Substitutions in an antibody Fv against FliS

The target is the flagellar export chaperone FliS from Bacillaceae.

Target sequence: MIYQKTPQQITALLYEAGLNQFDQAETFLKKGNFAEANRAMQKINDITERLGAGLNYEAGIIADQLDHVYNFIADTVIEANLHKDAKRLADAKRLFQTIADAWNEALKHAPSKPAPRRQNAYEQNVFVEEQPKNTLETGK

Starting Fv, numbered sequentially along each chain: VH: QVQLQESGPGLVKPSQTLSLTCSFSGFSLSTSGMGVGWIRQPSGKGLEWLAHIYSDRPNSYNPSLKSRLTISKDTSKNQVSLKITSVTAADTAVYFCARVYNTLSGIDSWGQGTLVTVSS VL: DIQMTQSTSSLSASVGDRVTITCRASQSILILLNWYQQKPGKAVKLLIYWASSLQSGVPSRFSGSGSGTDYTLTISSLQQEDFATYFCQQASSRSWTFGQGTKLEIK

Structure prediction before any mutation:
């Protein structure tokens, strides 16, 4: 637990943890270790639930878009676990990885923005999404 | 084998309500995340999404048309209906229904479409 | 509302050509981009889902790429049956939007 990290950096750690659990789940499914695959997929859904619970819906369409995608990931992982379906798990991982990559890229360029749009969807009590961090600094 | 078929009036007078029915087979609206969507295409123009209805989540509507659209289902009959109120010539189009799974999936099963003309 | 732009409304090409059709989203759509083929008198056909996954039964000469806001559909060696209109569509929000379409015509 890292108390000095920003909410955006904590979100990046959740993505990293989730991807690690996806990798473990895929490995266990391939080996036929369904007990461990089930455990890893349950952790994926716990992490996805935490990501969804942290959304700031006042951030507009980006928050709604991410909620929609997280629900899809959760449902797909549940179906993959029920049927031991590696293809569904890989589909969910690919989407999760894409979001994680976009988030980590935004952290490199602007500590408060995960997307090219206005504002970070995970900022608590966030201003309505109109501007990226660089917009707040215009005129300098 | 998934199949969908649209049925509609063919001709509707301006200001009336357009009613469309999608009859489908090969899947059920009792399945979690399963749904049916409506898309239309005016002659020589692009595709416009209208609405989705799902087994287990709220309906979604195209925001620019939402006040005129009502989507409903009859799960036991494998049917979905769409109503568009107060039609004008701009509502003349081919109307398609399609299977939708969790809205993020590609639309892999489309009906053949039914032409609706709005004319006096 | 996420706008999808296909900047080219019409393309002329010959059988055997390599063809690229582009699509741009007004914001990131997280690879949730689908490609459709439409021919007169035929049902709309899904070609590519999630930017690059080939739908079952679609010939391997079709491929897709892209992420974020910029996406492409490529036909590596154009066949007679590929002359059609191609639409992109975003599925990243609950409100689907389609590109305007790109009509591929015989040269």
């Amino acid at each position: 637990m890292i108390y000095q990290k920003t909410p955006q950096q904590i979100t990046a750690l959740l993505y990293e943890a989730g991807l690690n659990q996806f990798d473990q789940a895929e490995t266990f499914l391939k080996k036929g270790n369904f007990a461990e695959a089930n455990r890893a997929m349950q952790k994926i859904n716990d992490i996805t639930e935490r990501l969804g619970a942290g959304l700031n819906y006042e951030a507009g369409i980006i928050a709604d878009q991410l909620d929609h995608v997280y629900n899809f990931i959760a449902d797909t992982v549940i179906e993959a676990n029920l049927h031991k379906d590696a293809k569904r798990l890989a589909d969910a991982k690919r989407l999760f990885q894409t979001i994680a990559d976009a988030w980590n890229e935004a952290l490199k360029h602007a500590p408060s923005k995960p997307a090219p749009r206005r504002q970070n969807a995970y900022e608590q009590n966030v201003f309505v999404e109109e501007q990226p961090k660089n917009t707040l600094e215009t005129g300098k | 084998q998934v199949q969908l078929q649209e049925s509609g009036p063919g001709l509707v007078k301006p200001s009336q309500t357009l009613s469309l029915t999608c009859s489908f087979s090969g899947f059920s609206l009792s399945t979690s995340g399963m749904g049916v969507g409506w898309i239309r295409q005016p002659s020589g123009k692009g595709l416009e999404w209208l609405a989705h209805i799902y087994s287990d989540r709220p309906n979604s509507y195209n925001p620019s048309l939402k006040s005129r659209l009502t989507i409903s289902k009859d799960t036991s009959k494998n049917q979905v209906s769409l109503k568009i109120t107060s039609v004008t010539a701009a509502d003349t189009a081919v109307y398609f229904c399609a299977r939708v799974y969790n809205t993020l999936s590609g639309i892999d099963s489309w009906g053949q479409g039914t032409l609706v003309t709005v004319s006096s | 509302d996420i706008q999808m732009t296909q900047s080219t409304s019409s393309l002329s090409a010959s059988v055997g050509d390599r063809v690229t059709i582009t699509c741009r989203a007004s914001q990131s759509i997280l690879i949730l981009l689908n490609w459709y083929q439409q021919k007169p008198g035929k049902a709309v056909k899904l070609l590519i889902y999630w930017a690059s996954s080939l739908q079952s039964g679609v010939p391997s000469r079709f491929s897709g790429s892209g992420s974020g806001t910029d996406y492409t559909l490529t036909i590596s060696s154009l066949q007679q049956e590929d002359f059609a209109t191609y639409f992109c569509q975003q599925a990243s929000s609950r409100s689907w939007t389609f590109g305007q379409g790109t009509k591929l015509e015989i040269k």

All structures and outcomes here are computed rather than measured, and real binding may differ.

Round 1. Judged against the starting design, the L:R94N variant's predicted hold on the target is looser (L: marks the binder's light chain, H: its heavy chain, and target residues have no prefix). In CDR-L3, L:R94 forms salt bridges with D64 and D67 and rests against H68. Asparagine, shorter and uncharged, keeps only a glancing contact with H68. L:I31 gains packing against L95, but this apparently cannot make up for leaving the acidic patch without a positive partner. The starting design stays.

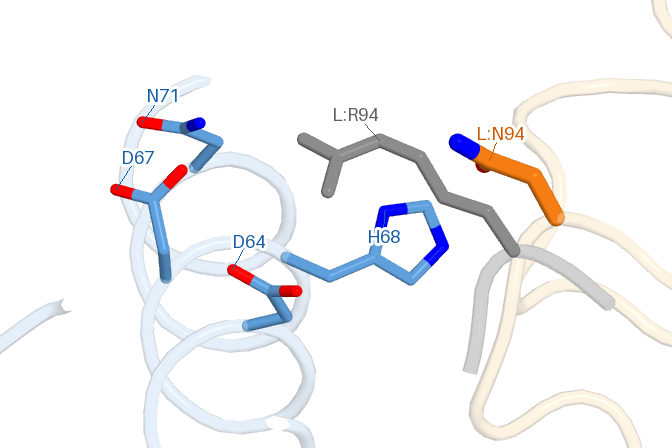
L:R94N, with the old side chain in gray, the new one in orange and target residues D64, D67, H68 and N71 in blue. The close-ups each come from a single predicted structure, whose polar contacts are dashed; the description keeps to bonds found in a majority of the models.

Round 2. H:L104K: a better binder, by prediction. The CDR-H3 leucine lies against H68, V69 and F72, whereas the lysine only grazes R88, and the binder settles into a different pose. H:N102 leaves F72, while H:T103 gives up H68 to pack against D75 and T76 and hydrogen bond with E79. Since the lysine itself touches so little, the gain probably comes from moving the loop onto this more acidic stretch of helix. H:L104K is carried forward.

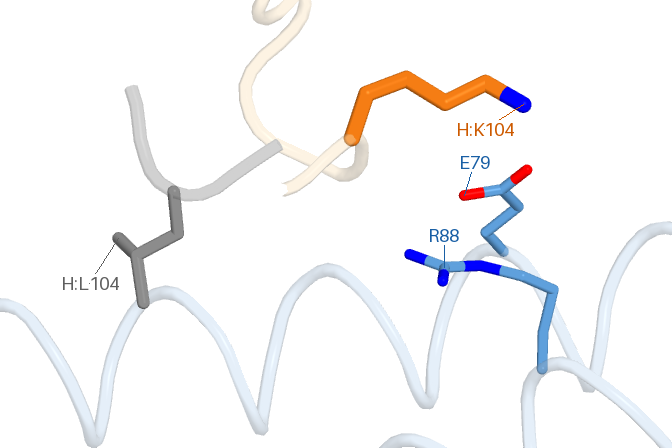
H:L104K near target E79 and R88, with the old binder laid onto the new pose.

Round 3. The computed effect of L:S52W on binding, judged against the best design so far, is a large reduction. The serine in CDR-L2 hydrogen bonds with target R94. The tryptophan variant cannot be placed reliably on the target, so its contacts are unknown. A bulky ring may simply not fit where a small polar group meets the arginine. The substitution is dropped.

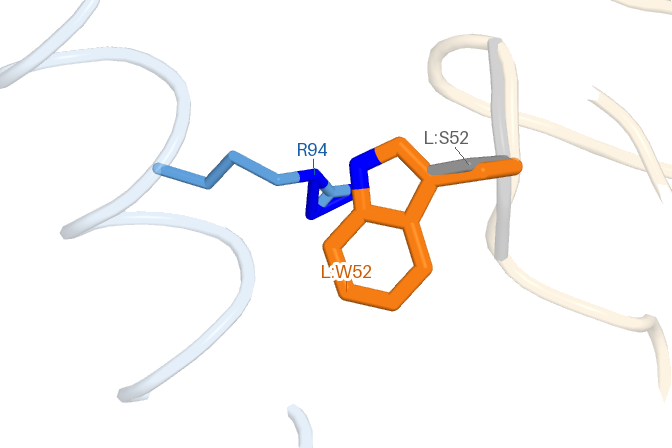
L:S52W near target R94, with the variant laid onto the earlier design's pose.

Round 4. Introducing L:Y49K into the binder sharply decreases its predicted affinity for the target. This framework tyrosine, just before CDR-L2, hydrogen bonds with K87 and D91 and also leans on D91. No dependable binding pose emerges for the variant. Lysine removes the ring and would bring a positive charge near K87, so lost packing and repulsion are both plausible causes. L:Y49 stays.

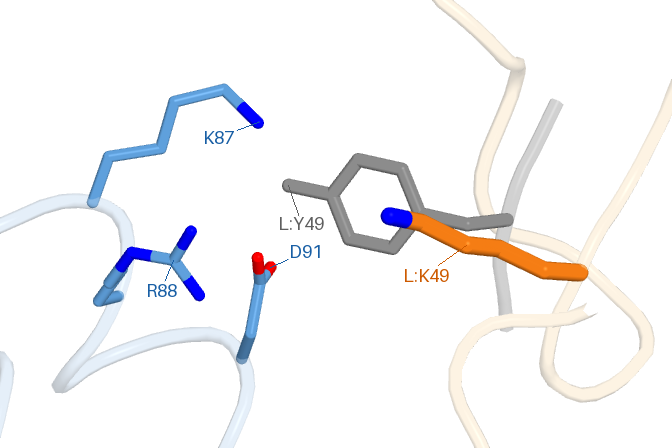
L:Y49K with target K87, R88 and D91.

Round 5. Compared with the best design so far, the L:S52D variant is expected to hold the target more firmly. The serine's hydrogen bond to target R94 becomes a salt bridge. Nearby, L:W50 trades its packing against T76 for F72, and L:Y49 loses its contacts with D91. Aspartate likely suits this spot because, unlike tryptophan, it is compact and complements the arginine's charge. L:S52D is carried forward with H:L104K.

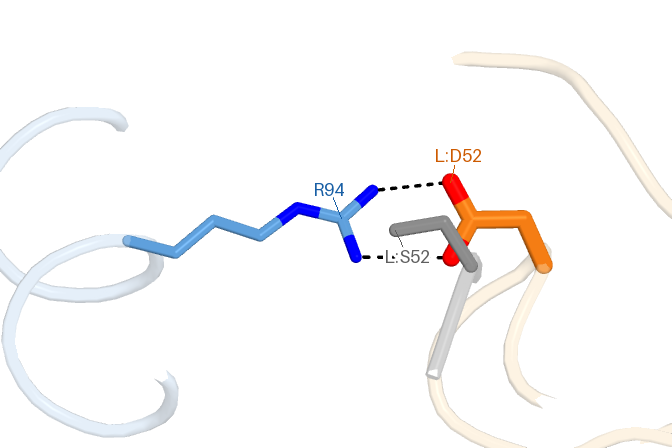
L:S52D with target R94.

Round 6. L:I31D: a better binder, as modelled. The CDR-L1 isoleucine packs against target R94, while the aspartate only brushes R94 and T98. L:W50 now packs against R94. The aspartate forms no salt bridge, so its own contacts do not explain the gain. A polar residue may sit more comfortably at this edge of the interface and leave the arginine free to meet the tryptophan. L:I31D joins the substitutions already kept.

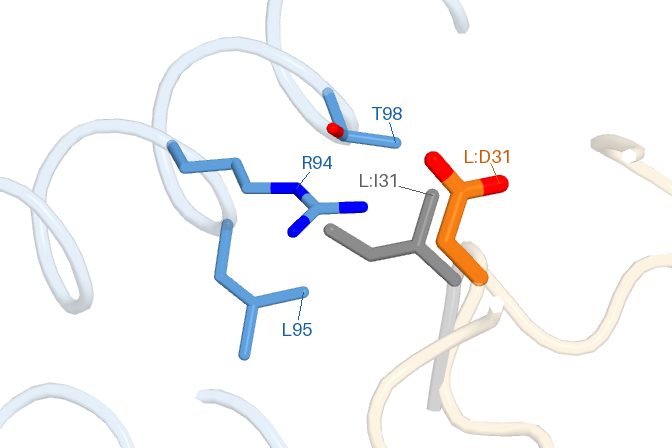
L:I31D with target R94, L95 and T98.

Round 7. The predicted effect of H:R57T on binding, relative to the best design so far, is a reduction. In the current pose, this CDR-H2 arginine forms a salt bridge with D75. Threonine makes no lasting contact with the target, presumably because it has neither the reach nor the charge. As in round 1, removing an arginine that faces a target aspartate carries a cost. H:R57 stays.

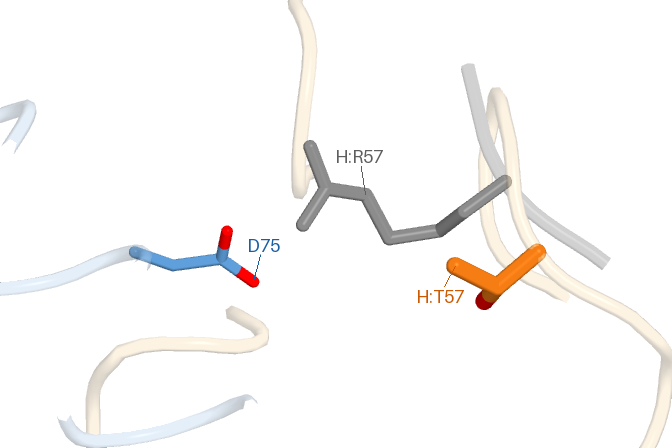
H:R57T with target D75.

Round 8. Introducing L:S92N greatly decreases the binder's computed affinity. The CDR-L3 serine sits against Q65 and hydrogen bonds with it. With asparagine, the binder's placement is too uncertain for contacts to be read. Asparagine can also form hydrogen bonds, which suggests that size or geometry is the problem and that polarity alone is not enough here. The serine is kept.

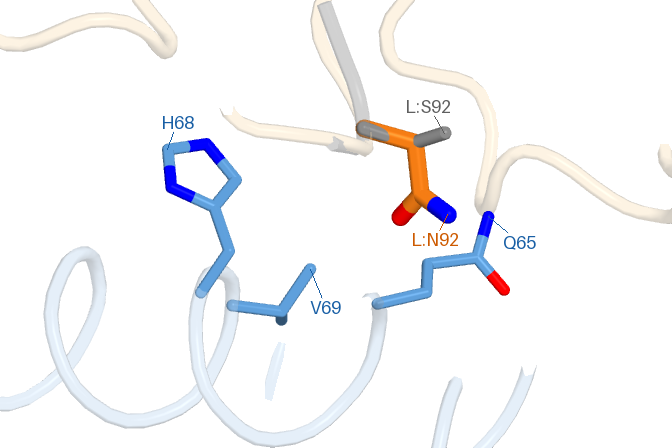
L:S92N near target Q65, H68 and V69, with the variant laid onto the earlier design's pose.

Round 9. Judged against the best design so far, the H:N102R variant's predicted hold is neither clearly firmer nor clearly looser. The CDR-H3 asparagine hydrogen bonds with D75, and the arginine packs against the same residue and forms a salt bridge with it. D75 already pairs with H:R57 in the best design so far, so another positive partner may add little, especially one with a long, flexible side chain to immobilize. The substitution is not kept.

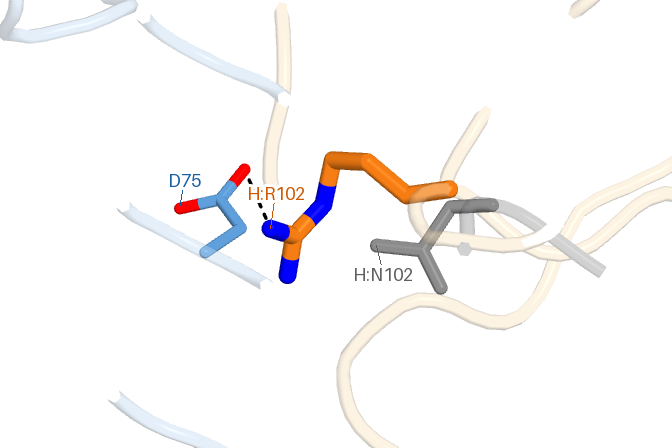
H:N102R with target D75.

Round 10. L:D31W: a worse binder, by prediction. Where the aspartate hardly reaches the target, tryptophan packs against R94, L95 and T98 and hydrogen bonds with T98. However, L:L30 loses its packing against T98, and L:W50 its packing against target R94. The large ring seems to win its contacts by displacing neighbours that use the same surface better. L:D31 stays.

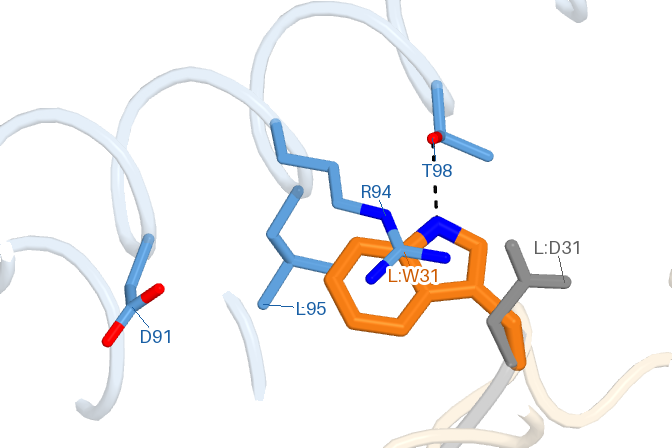
L:D31W with target D91, R94, L95 and T98.

Round 11. The modelled effect of L:W50E on binding is a large reduction from the best design so far. This CDR-L2 tryptophan lies against F72, D91 and R94 of the target and has a backbone hydrogen bond with R94. Glutamate holds no stable contact. The pose changes, H:T103 loses a hydrogen bond to R88, and L:L30 comes away from T98. The broad aromatic ring appears to anchor the arrangement in a way that a negative charge cannot, even near an arginine. L:W50 is retained.

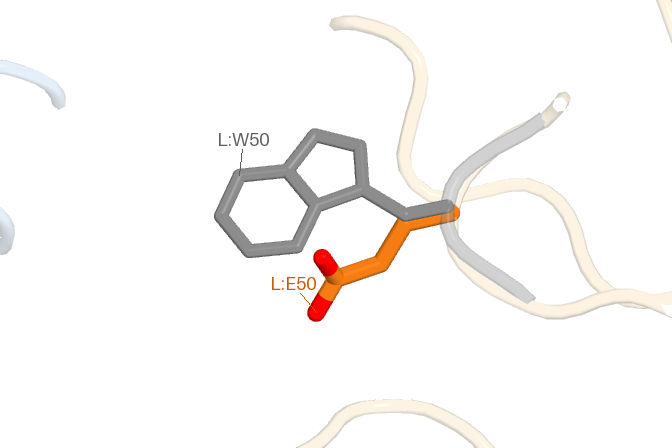
L:W50E, with the old binder laid onto the new pose and no target residue close enough to be drawn.

Round 12. Introducing H:T103K is expected to decrease affinity steeply. This CDR-H3 threonine nestles against D75 and T76, hydrogen bonds with E79 and R88, and also has a backbone hydrogen bond with R88. The lysine variant yields no trustworthy pose. Although the acidic neighbours might seem to invite a positive charge, the site probably needs threonine's compact shape, and R88 could repel lysine. The substitution is dropped.

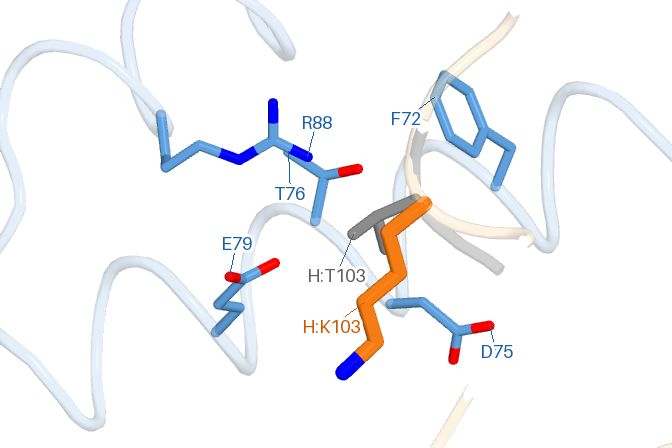
H:T103K with target F72, D75, T76, E79 and R88.

Round 13. Set against the best design so far, the L:D31Q variant's computed hold on the target is about the same. Glutamine, like aspartate, only skims target R94 and T98. Negative charge therefore seems unnecessary at this position: both polar residues are tolerated, while the more hydrophobic isoleucine and tryptophan fare worse than aspartate. L:D31 remains in place.

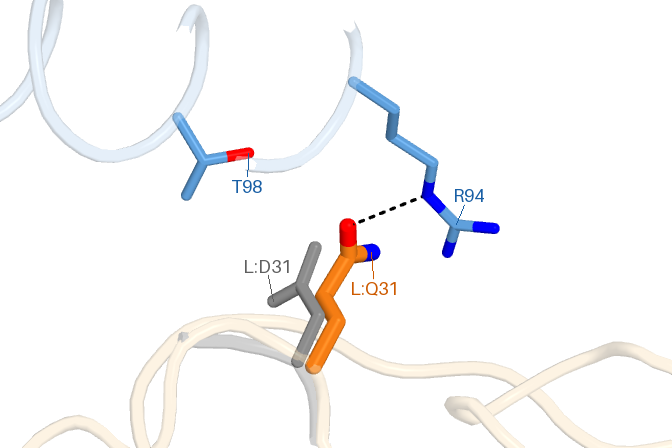
L:D31Q with target R94 and T98.

Round 14. L:Q27T: essentially no change in predicted binding. The CDR-L1 glutamine hydrogen bonds with Q65, and threonine has no persistent contact with the target. That bond appears dispensable, perhaps because Q65 is also engaged by L:S92 and through a backbone hydrogen bond with L:S28. The substitution is not carried forward.

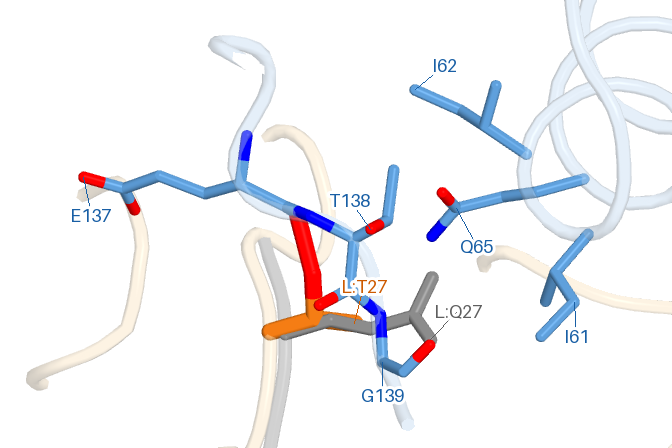
L:Q27T with target residues including I61, I62 and Q65.

Round 15. The expected effect of H:T103S on binding, judged against the best design so far, is a large reduction. Serine keeps the packing against D75, the hydrogen bond with E79 and the backbone hydrogen bond with R88, but loses the contact with T76 and the other hydrogen bond to R88. The binder also shifts, and L:L30 leaves T98. Serine lacks only threonine's methyl group, so that group likely fills space beside T76 and helps orient the hydroxyl. H:T103 stays.

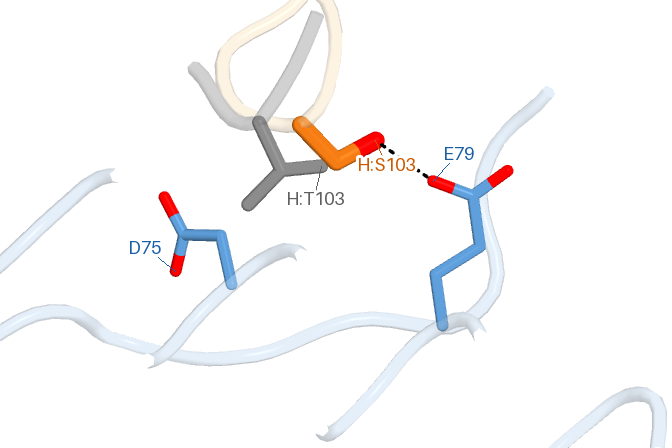
H:T103S near target D75 and E79, with the old binder laid onto the new pose.

The best design overall is H:L104K + L:I31D + L:S52D. It is predicted to bind far better than the starting design, and its interface is modelled with confidence.

Final sequence: VH: QVQLQESGPGLVKPSQTLSLTCSFSGFSLSTSGMGVGWIRQPSGKGLEWLAHIYSDRPNSYNPSLKSRLTISKDTSKNQVSLKITSVTAADTAVYFCARVYNTKSGIDSWGQGTLVTVSS VL: DIQMTQSTSSLSASVGDRVTITCRASQSILDLLNWYQQKPGKAVKLLIYWADSLQSGVPSRFSGSGSGTDYTLTISSLQQEDFATYFCQQASSRSWTFGQGTKLEIK

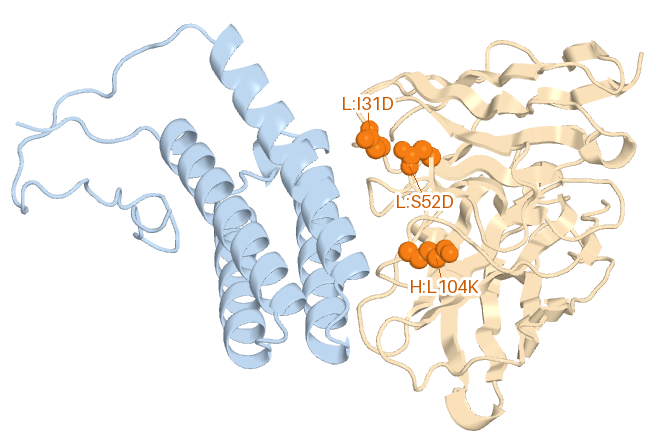
The whole final complex, with FliS in pale blue, the binder in pale orange and the side chains that differ from the start as orange spheres.

Against this helical face of FliS, the predictions favor matching charges patch by patch: L:R94 against D64 and D67, H:R57 against D75, and a compact acid, L:D52, against target R94. They favor a broad aromatic side chain at L:W50, spanning F72, D91 and R94, and closely fitted small polar residues at H:T103 and L:S92. L:L30 and L:L32 cover the largely hydrophobic surface of V69, L95, T98 and I99, though neither is varied here.

Some favored residues touch the target very little and seem to act through their neighbours: lysine rather than leucine at H:104, and aspartate or glutamine at L:31. The substitutions tried at H:102 and L:27 make little difference. The predictions argue against removing the paired arginines, placing tryptophan at L:31 or L:52, replacing the aromatic residues with lysine at L:49 or glutamate at L:50, and putting lysine at H:103. Where a small side chain fits closely, even changes as conservative as H:T103S or L:S92N are predicted to be very costly.